Designing an antibody against a Hyphomicrobiales mobile element protein

A surface that mixes charged and hydrophobic side chains poses a double problem: a binder has to cover the nonpolar atoms while leaving each charge with water or a polar partner. This largely helical site on a mobile element protein from Hyphomicrobiales was such a surface, with tryptophan, leucine and isoleucine among acids and arginines.

Target sequence: MPNEPDSDLGGAAQDETAYLESLIREDFERCHPGETLEDLKRRASFSREDRGLLRDWMAIAVSRAAAERAKRSDFNSAA

Starting antibody Fv: VH: QVQLVQSGAEVKKPGASVKVSCKAFGYTFTSYYIHWVRQAPGQGLEWVGWINPNSGTTKYAQKFQGRVTMTRDTSISTAYMELSRLRSDDTAVYYCARGSGASGSLYLGVWGQGTMVTVSS VL: DIQMTQSPSSVSASVGDRVTIACRASQDISTLLNWYQQRPGKAPQLLIYAANLLASGVPSRFSGSGSGTDFTLTINSLQPEDFATYYCQQWYNPPLTFGGGTKLEIK

Predicted starting complex, target first:
Amino acid sequence: MPNEPDSDLGGAAQDETAYLESLIREDFERCHPGETLEDLKRRASFSREDRGLLRDWMAIAVSRAAAERAKRSDFNSAA
Amino acid sequence: QVQLVQSGAEVKKPGASVKVSCKAFGYTFTSYYIHWVRQAPGQGLEWVGWINPNSGTTKYAQKFQGRVTMTRDTSISTAYMELSRLRSDDTAVYYCARGSGASGSLYLGVWGQGTMVTVSS
Amino acid sequence: DIQMTQSPSSVSASVGDRVTIACRASQDISTLLNWYQQRPGKAPQLLIYAANLLASGVPSRFSGSGSGTDFTLTINSLQPEDFATYYCQQWYNPPLTFGGGTKLEIK
């Protein structure tokens, strides 16, 4: 198995975070009028309760990412 | 220790109004939306609406628009739901419930004990 | 408004059984689907949020799946405390709406 270089974890981590946020942004902003995901991220830096909510939303994003990877793998196999 | 405590049972005649209170304990009241959900005897759950306790902003299900008013008093950490022009089919247990965080909640995590409102002639 | 249809409306089962409860939304709601448990005479309690994420303190015998319009709650190895009514609820768009409920009764 090929190993990813550890030296670029900062950039890969930010790219993964941006991808995960993209999977939930529309739903967050539709369900919460007058608030953006960036507003929640800002509050999470000083509010324990908003940090918990951000964690919940990111868990949804992780679940969606896993589902997308599974669909991509099945598509490639069938093709 | 996070808890919502509601006012006691009410018996009303058709055409009257009822106001149910929901007092919050153990958390910062203004940081969570309060939802109201009702359940007629032997029936399912029906969302009535929510209030943002920080701003006072509300959203109501269309069915209740014009008959329901949700308010709060932040000085005593209490939300209220008033339903007017009561009909017999408004007989239900009325629950208040707290969302899962500040604006942006995903679920109803804390529920009050419910308030039975009976509307009969 | 988004209608939520649950099936079955009731199910009889024994302790130790595996039970599956279905919930269908009238439109695509992504994964924004919650499950609540209501024991007789009590307020509802959250079991699962966002289709498949377990709420804090909920036993692992509960699981959820689905996205879009079709969702499932599964209870493996039923326990006596699981005999209750279960409600799905969408959090995609107001008005927030619940399924009609599924009553799980002891056989």
């Amino acid at each position: 198995m090929p190993n990813e270089p550890d030296s670029d974890l900062g950039g890969a981590a930010q790219d993964e975070t941006a991808y995960l946020e993209s999977l939930i942004r529309e739903d967050f902003e539709r369900c919460h009028p007058g608030e953006t995901l960036e507003d929640l991220k800002r509050r999470a830096s000083f509010s324990r309760e908003d940090r918990g909510l951000l964690r919940d939303w990111m868990a949804i994003a992780v679940s969606r990412a896993a589902a997308e990877r599974a669909k991509r793998s099945d598509f490639n196999s069938a093709a | 220790q996070v808890q919502l405590v509601q006012s006691g049972a009410e018996v009303k005649k058709p055409g009257a109004s009822v106001k149910v209170s929901c007092k919050a304990f153990g958390y910062t009241f203004t940081s969570y939306y309060i939802h109201w959900v009702r359940q007629a005897p032997g029936q399912g759950l029906e969302w009535v609406g929510w209030i943002n306790p920080n701003s006072g902003t509300t959203k109501y299900a269309q069915k209740f628009q014009g008959r329901v008013t949700m308010t709060r008093d932040t000085s005593i950490s209490t939300a209220y739901m008033e339903l007017s022009r009561l009909r017999s089919d408004d007989t239900a247990v009325y629950y208040c419930a707290r969302g899962s965080g500040a604006s942006g909640s995903l679920y109803l995590g804390v529920w009050g004990q419910g308030t039975m409102v009976t509307v009969s002639s | 408004d988004i209608q939520m249809t649950q099936s079955p409306s009731s199910v009889s089962a024994s302790v130790g059984d595996r039970v599956t409860i279905a919930c269908r939304a009238s439109q695509d709601i992504s994964t924004l689907l919650n499950w609540y448990q209501q024991r007789p005479g009590k307020a509802p309690q959250l079991l699962i949020y966002a289709a498949n994420l377990l709420a804090s303190g909920v036993p692992s015998r509960f699981s959820g799946s689905g996205s879009g319009t079709d969702f499932t709650l599964t209870i493996n190895s039923l326990q006596p405390e699981d005999f209750a009514t279960y409600y799905c609820q969408q959090w995609y768009n107001p008005p927030l709406t619940f399924g009609g409920g599924t009553k799980l009764e002891i056989k």

All structures and binding effects described here were computed; none came from measurements. Numbering runs sequentially along each chain, with no antibody scheme. Each design was made from, and compared with, the best so far, called the parent.

1. Carrying light-chain L32->V in CDR-L1, the binder was predicted to hold the target more weakly than the parent did. Leucine had packed against target D27 and W57, whereas valine only grazed D27 and R64. The heavy chain also lost contacts with target D56 and W57. The shorter side chain probably could not fill the same space, and leucine was kept.

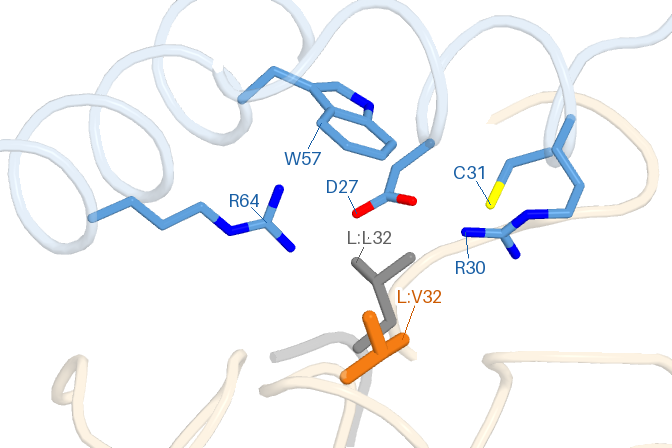
Light-chain L32->V, with the old side chain gray, the new one orange, and target D27, R30, C31, W57 and R64 blue. Only one of the repeated predictions is pictured each time, with dashes for its possible hydrogen bonds; the discussion ignores those that don't recur across predictions.

2. The variant with heavy-chain A102->S and Y107->F, both in CDR-H3, showed improved predicted binding. Alanine had only brushed target R43, but the serine hydroxyl hydrogen-bonded to both R43 and D50. Phenylalanine packed against target D56, which tyrosine had hardly touched. Other heavy-chain contacts also rearranged, and neither replacement could be credited alone. Both were carried forward in the new parent.

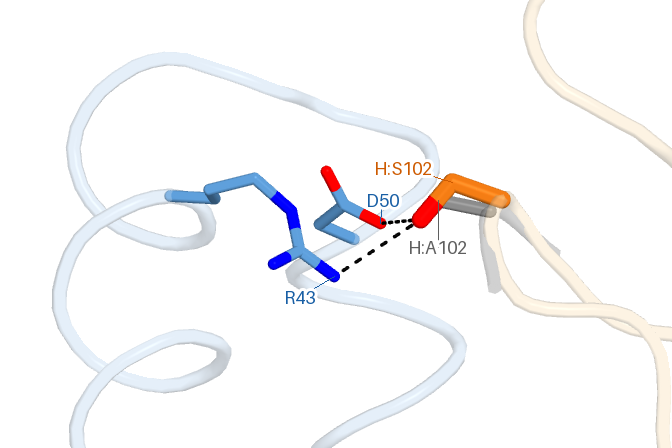
Heavy-chain A102->S with target R43 and D50.

3. As far as predicted binding went, heavy-chain S100->G in CDR-H3 was detrimental. Both residues merely skimmed target L53, and heavy-chain S105 even gained a hydrogen bond to target H32, so the contacts did not explain the loss. Glycine may have made the loop more flexible and costlier to order. The parent was retained.

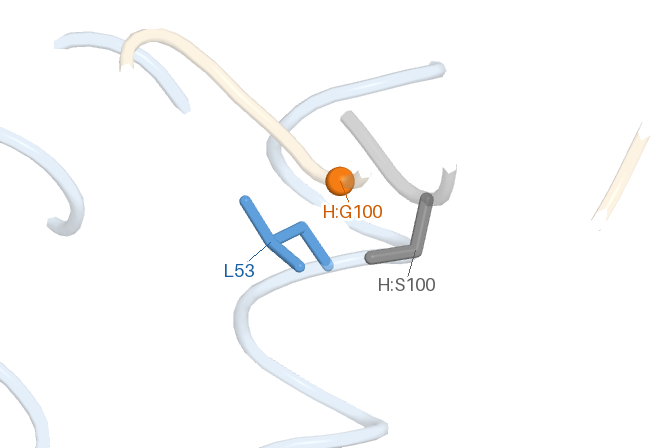
Heavy-chain S100->G with target L53.

4. With heavy-chain S100->Y, the modelled interaction was about as strong as the parent's. Tyrosine reached much farther than serine, packing against target G52, L53 and D56 and hydrogen-bonding to D56 and the G52 backbone. However, heavy-chain S102, L106 and F107 lost contacts with target D50, W57 and D56, respectively. Gains and losses apparently cancelled, and the replacement was not adopted.

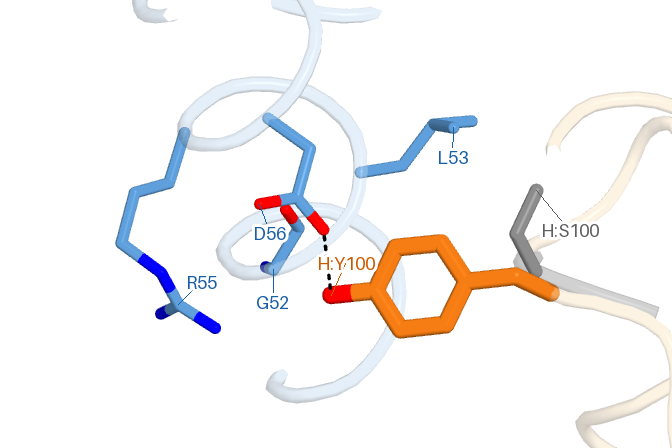
Heavy-chain S100->Y with target G52, L53, R55 and D56.

5. The light-chain L53->I variant, altered in CDR-L2, showed reduced predicted binding. Both isomers lay against target A59 and I60, so the contacts offered no explanation. Moving the branch point nearer the backbone may have worsened the fit to this nonpolar patch. Leucine stayed.

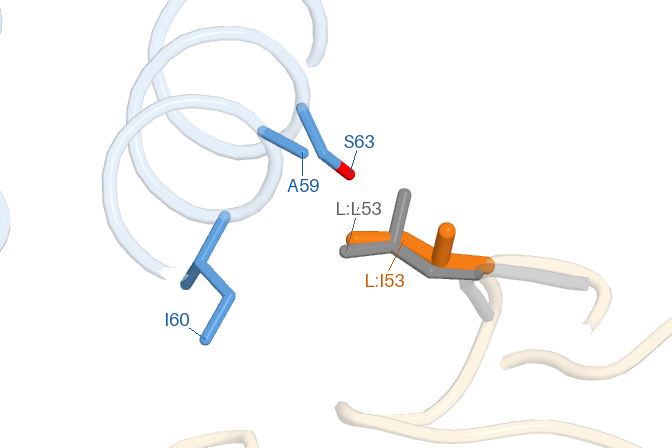
Light-chain L53->I with target A59, I60 and S63.

6. For computed binding, heavy-chain S103->N in CDR-H3 together with light-chain T31->I in CDR-L1 was strongly detrimental. Asparagine gave up serine's contacts with target H32, instead packing against F28 and E35 and hydrogen-bonding to R43 and the T36 backbone. Isoleucine, lacking a hydroxyl, exchanged threonine's hydrogen bond to target R64 for packing against I60. The binder shifted, and light-chain N52 lost its bond to target S63. The damage could not be assigned to either replacement, and both were dropped.

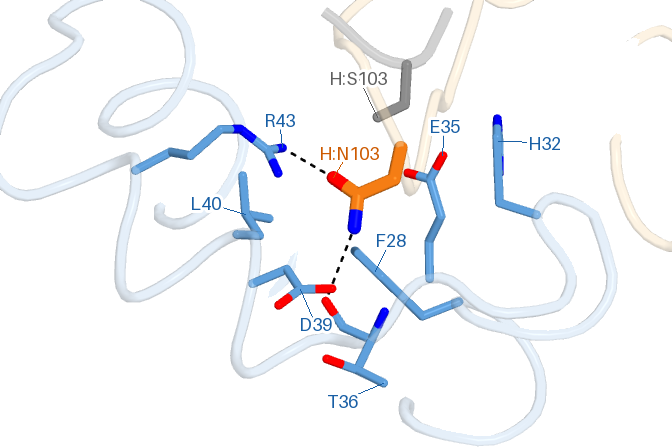
Heavy-chain S103->N with target F28, H32, E35, T36 and R43.

7. Carrying light-chain T31->D, the binder formed a weaker predicted interaction than the parent. Aspartate turned the hydrogen bond to target R64 into a salt bridge, but also placed a negative charge near target D27. Among other rearrangements, light-chain S30 lost its hydrogen bond to that same acid. Repulsion plausibly outweighed the new attraction, and threonine was kept.

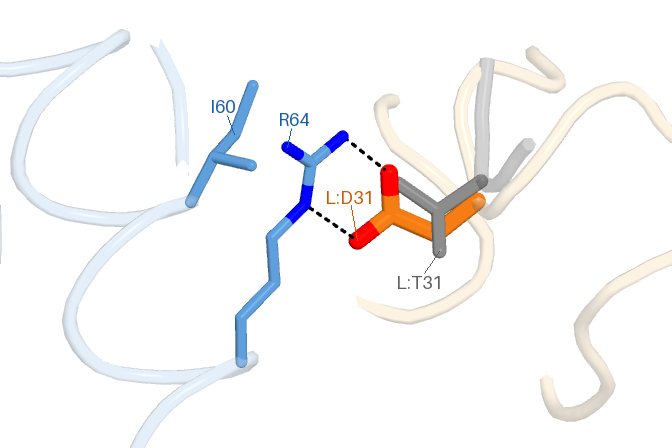
Light-chain T31->D with target I60 and R64.

8. The light-chain Y49->I variant showed reduced binding in the prediction. This framework tyrosine had lightly touched target D56 and A59 in the parent, while isoleucine made no lasting contact. The ring may have covered the interface edge or supported neighbouring loops. It was retained.

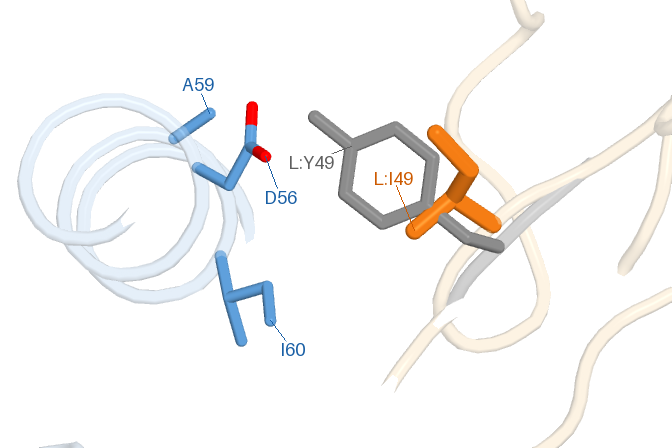
Light-chain Y49->I with target D56, A59 and I60.

9. In terms of predicted binding, heavy-chain S100->T was beneficial. Threonine, like serine, only skimmed target L53. Heavy-chain S105 gained a hydrogen bond to target H32, but it had also done so with glycine at position 100, so that bond alone was no explanation. Perhaps the small branched side chain steadied the loop without displacing its neighbours. This design became the parent.

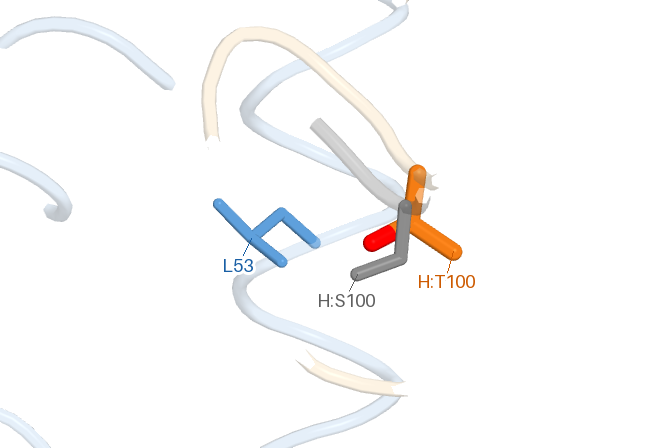
Heavy-chain S100->T with target L53.

10. With light-chain L53->Y, the binder was expected to interact far more weakly than the parent. Leucine had rested on target A59 and I60, but the tyrosine variant could not be placed reliably on the target. Taken with the isoleucine result, this suggested a patch sensitive to both size and shape. The parent stood.

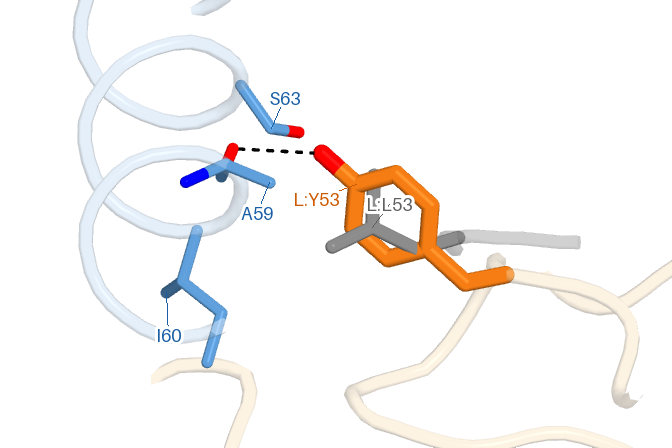
Light-chain L53->Y with target A59, I60 and S63.

11. The light-chain Y92->Q variant, altered in CDR-L3, showed greatly reduced predicted binding. Glutamine preserved the backbone hydrogen bond to target R30 but lost tyrosine's packing and side-chain hydrogen bond there. Several CDR-H3 contacts also disappeared. An aromatic ring offers arginine a broad, flat face, which a flexible amide probably could not replace. Tyrosine stayed.

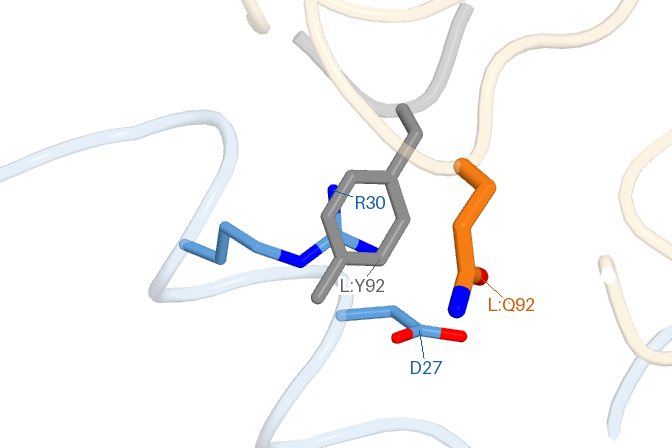
Light-chain Y92->Q with target D27 and R30.

12. As far as modelled binding went, heavy-chain S105->A in CDR-H3 was roughly neutral. Serine's hydrogen bond to target H32 gave way to faint contact with C31 and H32. The bond was apparently worth little, as often happens when water can serve either partner equally well. The parent was left unchanged.

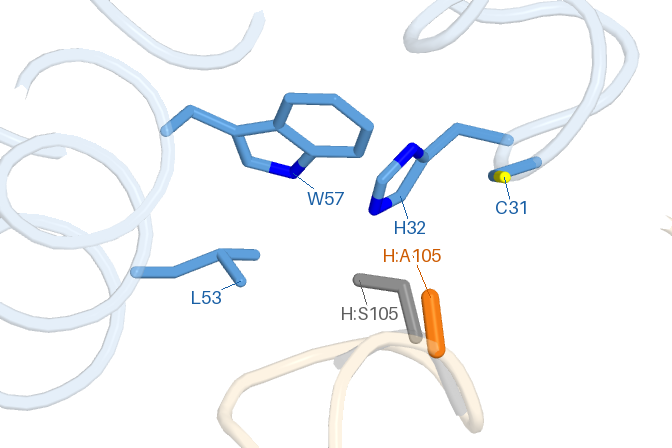
Heavy-chain S105->A with target C31, H32, L53 and W57.

13. Carrying heavy-chain S55->K in CDR-H2, the binder had a weaker computed interaction than the parent. Neither residue touched the target consistently, although heavy-chain L106 lost its packing against target L53. No direct contact accounted for the result, and lysine was discarded.

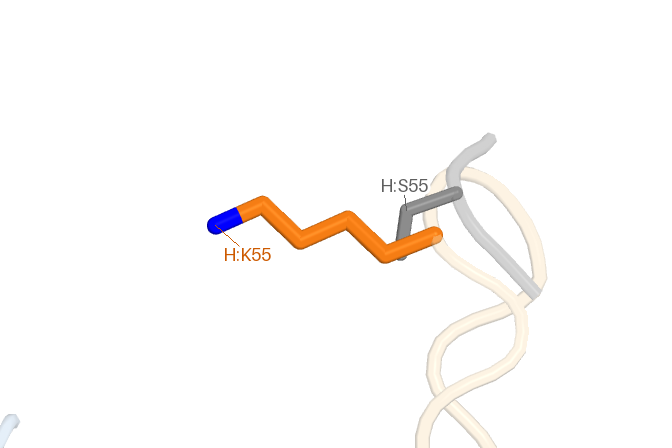
Heavy-chain S55->K, with no target residue near enough to be drawn.

14. The heavy-chain L106->G variant, altered in CDR-H3, showed improved predicted binding. Leucine had packed against target L53, D56 and W57, whereas glycine made no persistent contact. Heavy-chain S103 gained a hydrogen bond to the backbone of target C31, while the loop lost bonds to target H32 and D50. These contacts did not readily explain a gain; glycine may have relieved crowding or allowed a more favorable backbone conformation. This design became the parent.

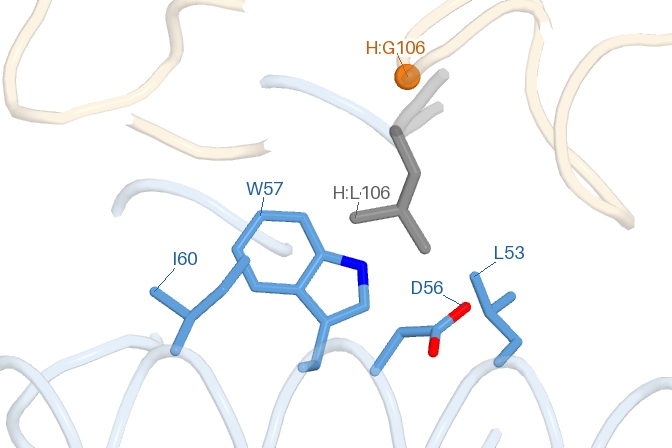
Heavy-chain L106->G with target L53, D56, W57 and I60.

15. For predicted binding, heavy-chain T100->S combined with light-chain A50->D in CDR-L2 was strongly detrimental. In the parent, threonine had grazed target L53 and alanine had sat against target I60; the variant gave no dependable binding geometry. Burying a charge against isoleucine would probably be costly, but the design also undid an earlier gain, so the effects could not be separated. Neither replacement was kept.

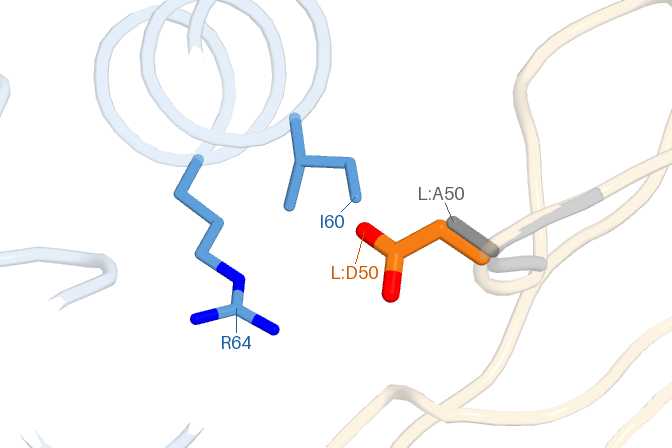
Light-chain A50->D with target I60 and R64.

16. With light-chain W91->V in CDR-L3, the modelled interaction was far weaker than the parent's. Tryptophan had spanned target C31, W57 and I60, and with valine no trustworthy complex emerged. Valine is hydrophobic too, but was presumably much too small to bridge these residues. Tryptophan was retained.

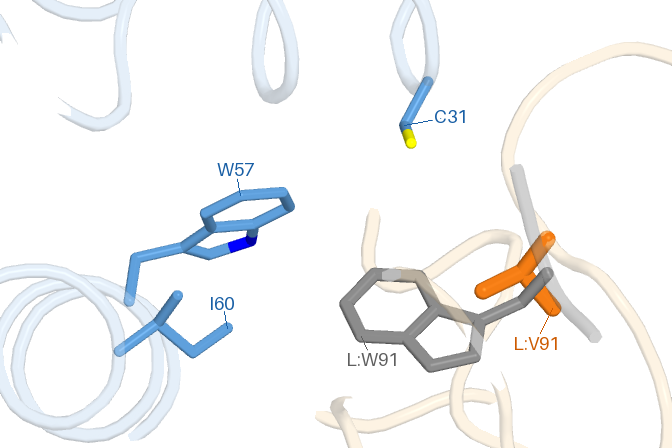
Light-chain W91->V with target C31, W57 and I60.

17. The variant with light-chain A50->M and N93->W showed greatly reduced predicted binding. Alanine had fitted against target I60, and the CDR-L3 asparagine had just brushed target R30. The variant's placement was too uncertain to assign new contacts. Either larger side chain could have crowded the interface, and both were dropped.

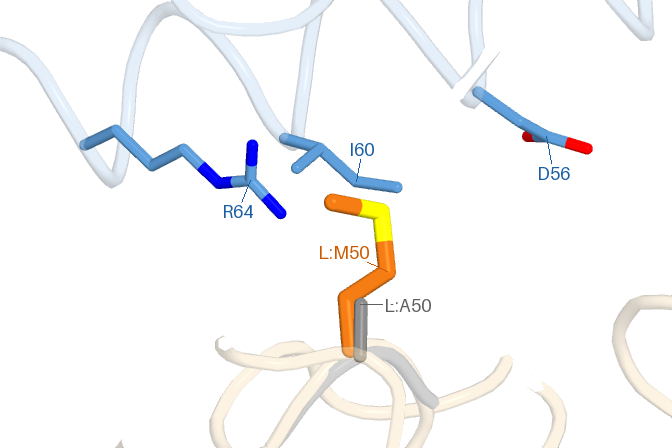
Light-chain A50->M, laid onto the parent's pose, with target D56, I60 and R64.

18. As far as predicted binding went, light-chain W91->F was strongly detrimental. Phenylalanine kept tryptophan's contact with target W57 but no longer packed against C31 or I60. CDR-H3 likewise gained contacts with target W57 and lost them with C31. Together with the valine result, this suggested that the full breadth of the indole mattered. The parent was kept.

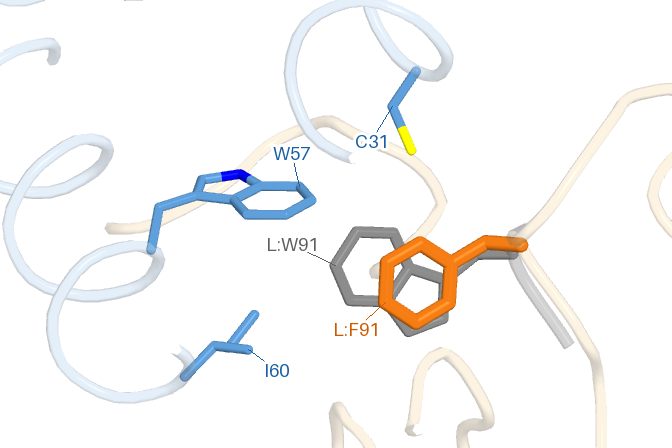
Light-chain W91->F with target C31, W57 and I60.

The best design overall was design 14, which carried heavy-chain S100->T, A102->S, L106->G and Y107->F, all in CDR-H3. It was predicted to bind far better than the starting antibody, and its interface was modelled with confidence.

Final sequence: VH: QVQLVQSGAEVKKPGASVKVSCKAFGYTFTSYYIHWVRQAPGQGLEWVGWINPNSGTTKYAQKFQGRVTMTRDTSISTAYMELSRLRSDDTAVYYCARGTGSSGSGFLGVWGQGTMVTVSS VL: DIQMTQSPSSVSASVGDRVTIACRASQDISTLLNWYQQRPGKAPQLLIYAANLLASGVPSRFSGSGSGTDFTLTINSLQPEDFATYYCQQWYNPPLTFGGGTKLEIK

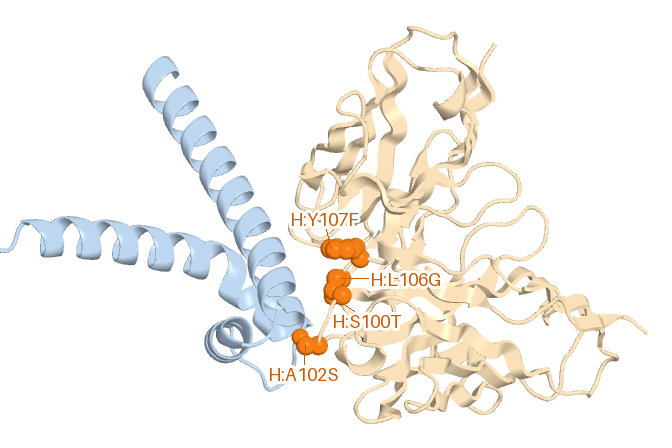
The whole final complex, with the target pale blue, the binder pale orange, and side chains that differ from the start as orange spheres.

Against this target, the predictions favored a closely fitted light chain: a broad indole at W91 across target C31, W57 and I60, a tyrosine at Y92 against target R30, and leucines at L32 and L53 against target D27 and the A59 and I60 patch, respectively. Light-chain Y49 was also worth keeping. Neutral polar groups served the polar residues, with light-chain S30 and T31 bonding to target R64, S30 also to target D27, and N52 to target S63. Light-chain A50 seemed best left small, although it was only changed in paired designs.

In the heavy chain, T28, S31 and Y32 met target E49, while S103 and S105 engaged the region of target C31 and H32. The predictions favored threonine at heavy-chain position 100, glycine at 106, and serine at 102 paired with phenylalanine at 107, whose ring lay against target D56. They disfavored glycine at heavy-chain 100, lysine at heavy-chain 55, a negative charge near target D27, and shrinking or reshaping the light chain's packing residues. Additional contacts did not by themselves mean stronger predicted binding.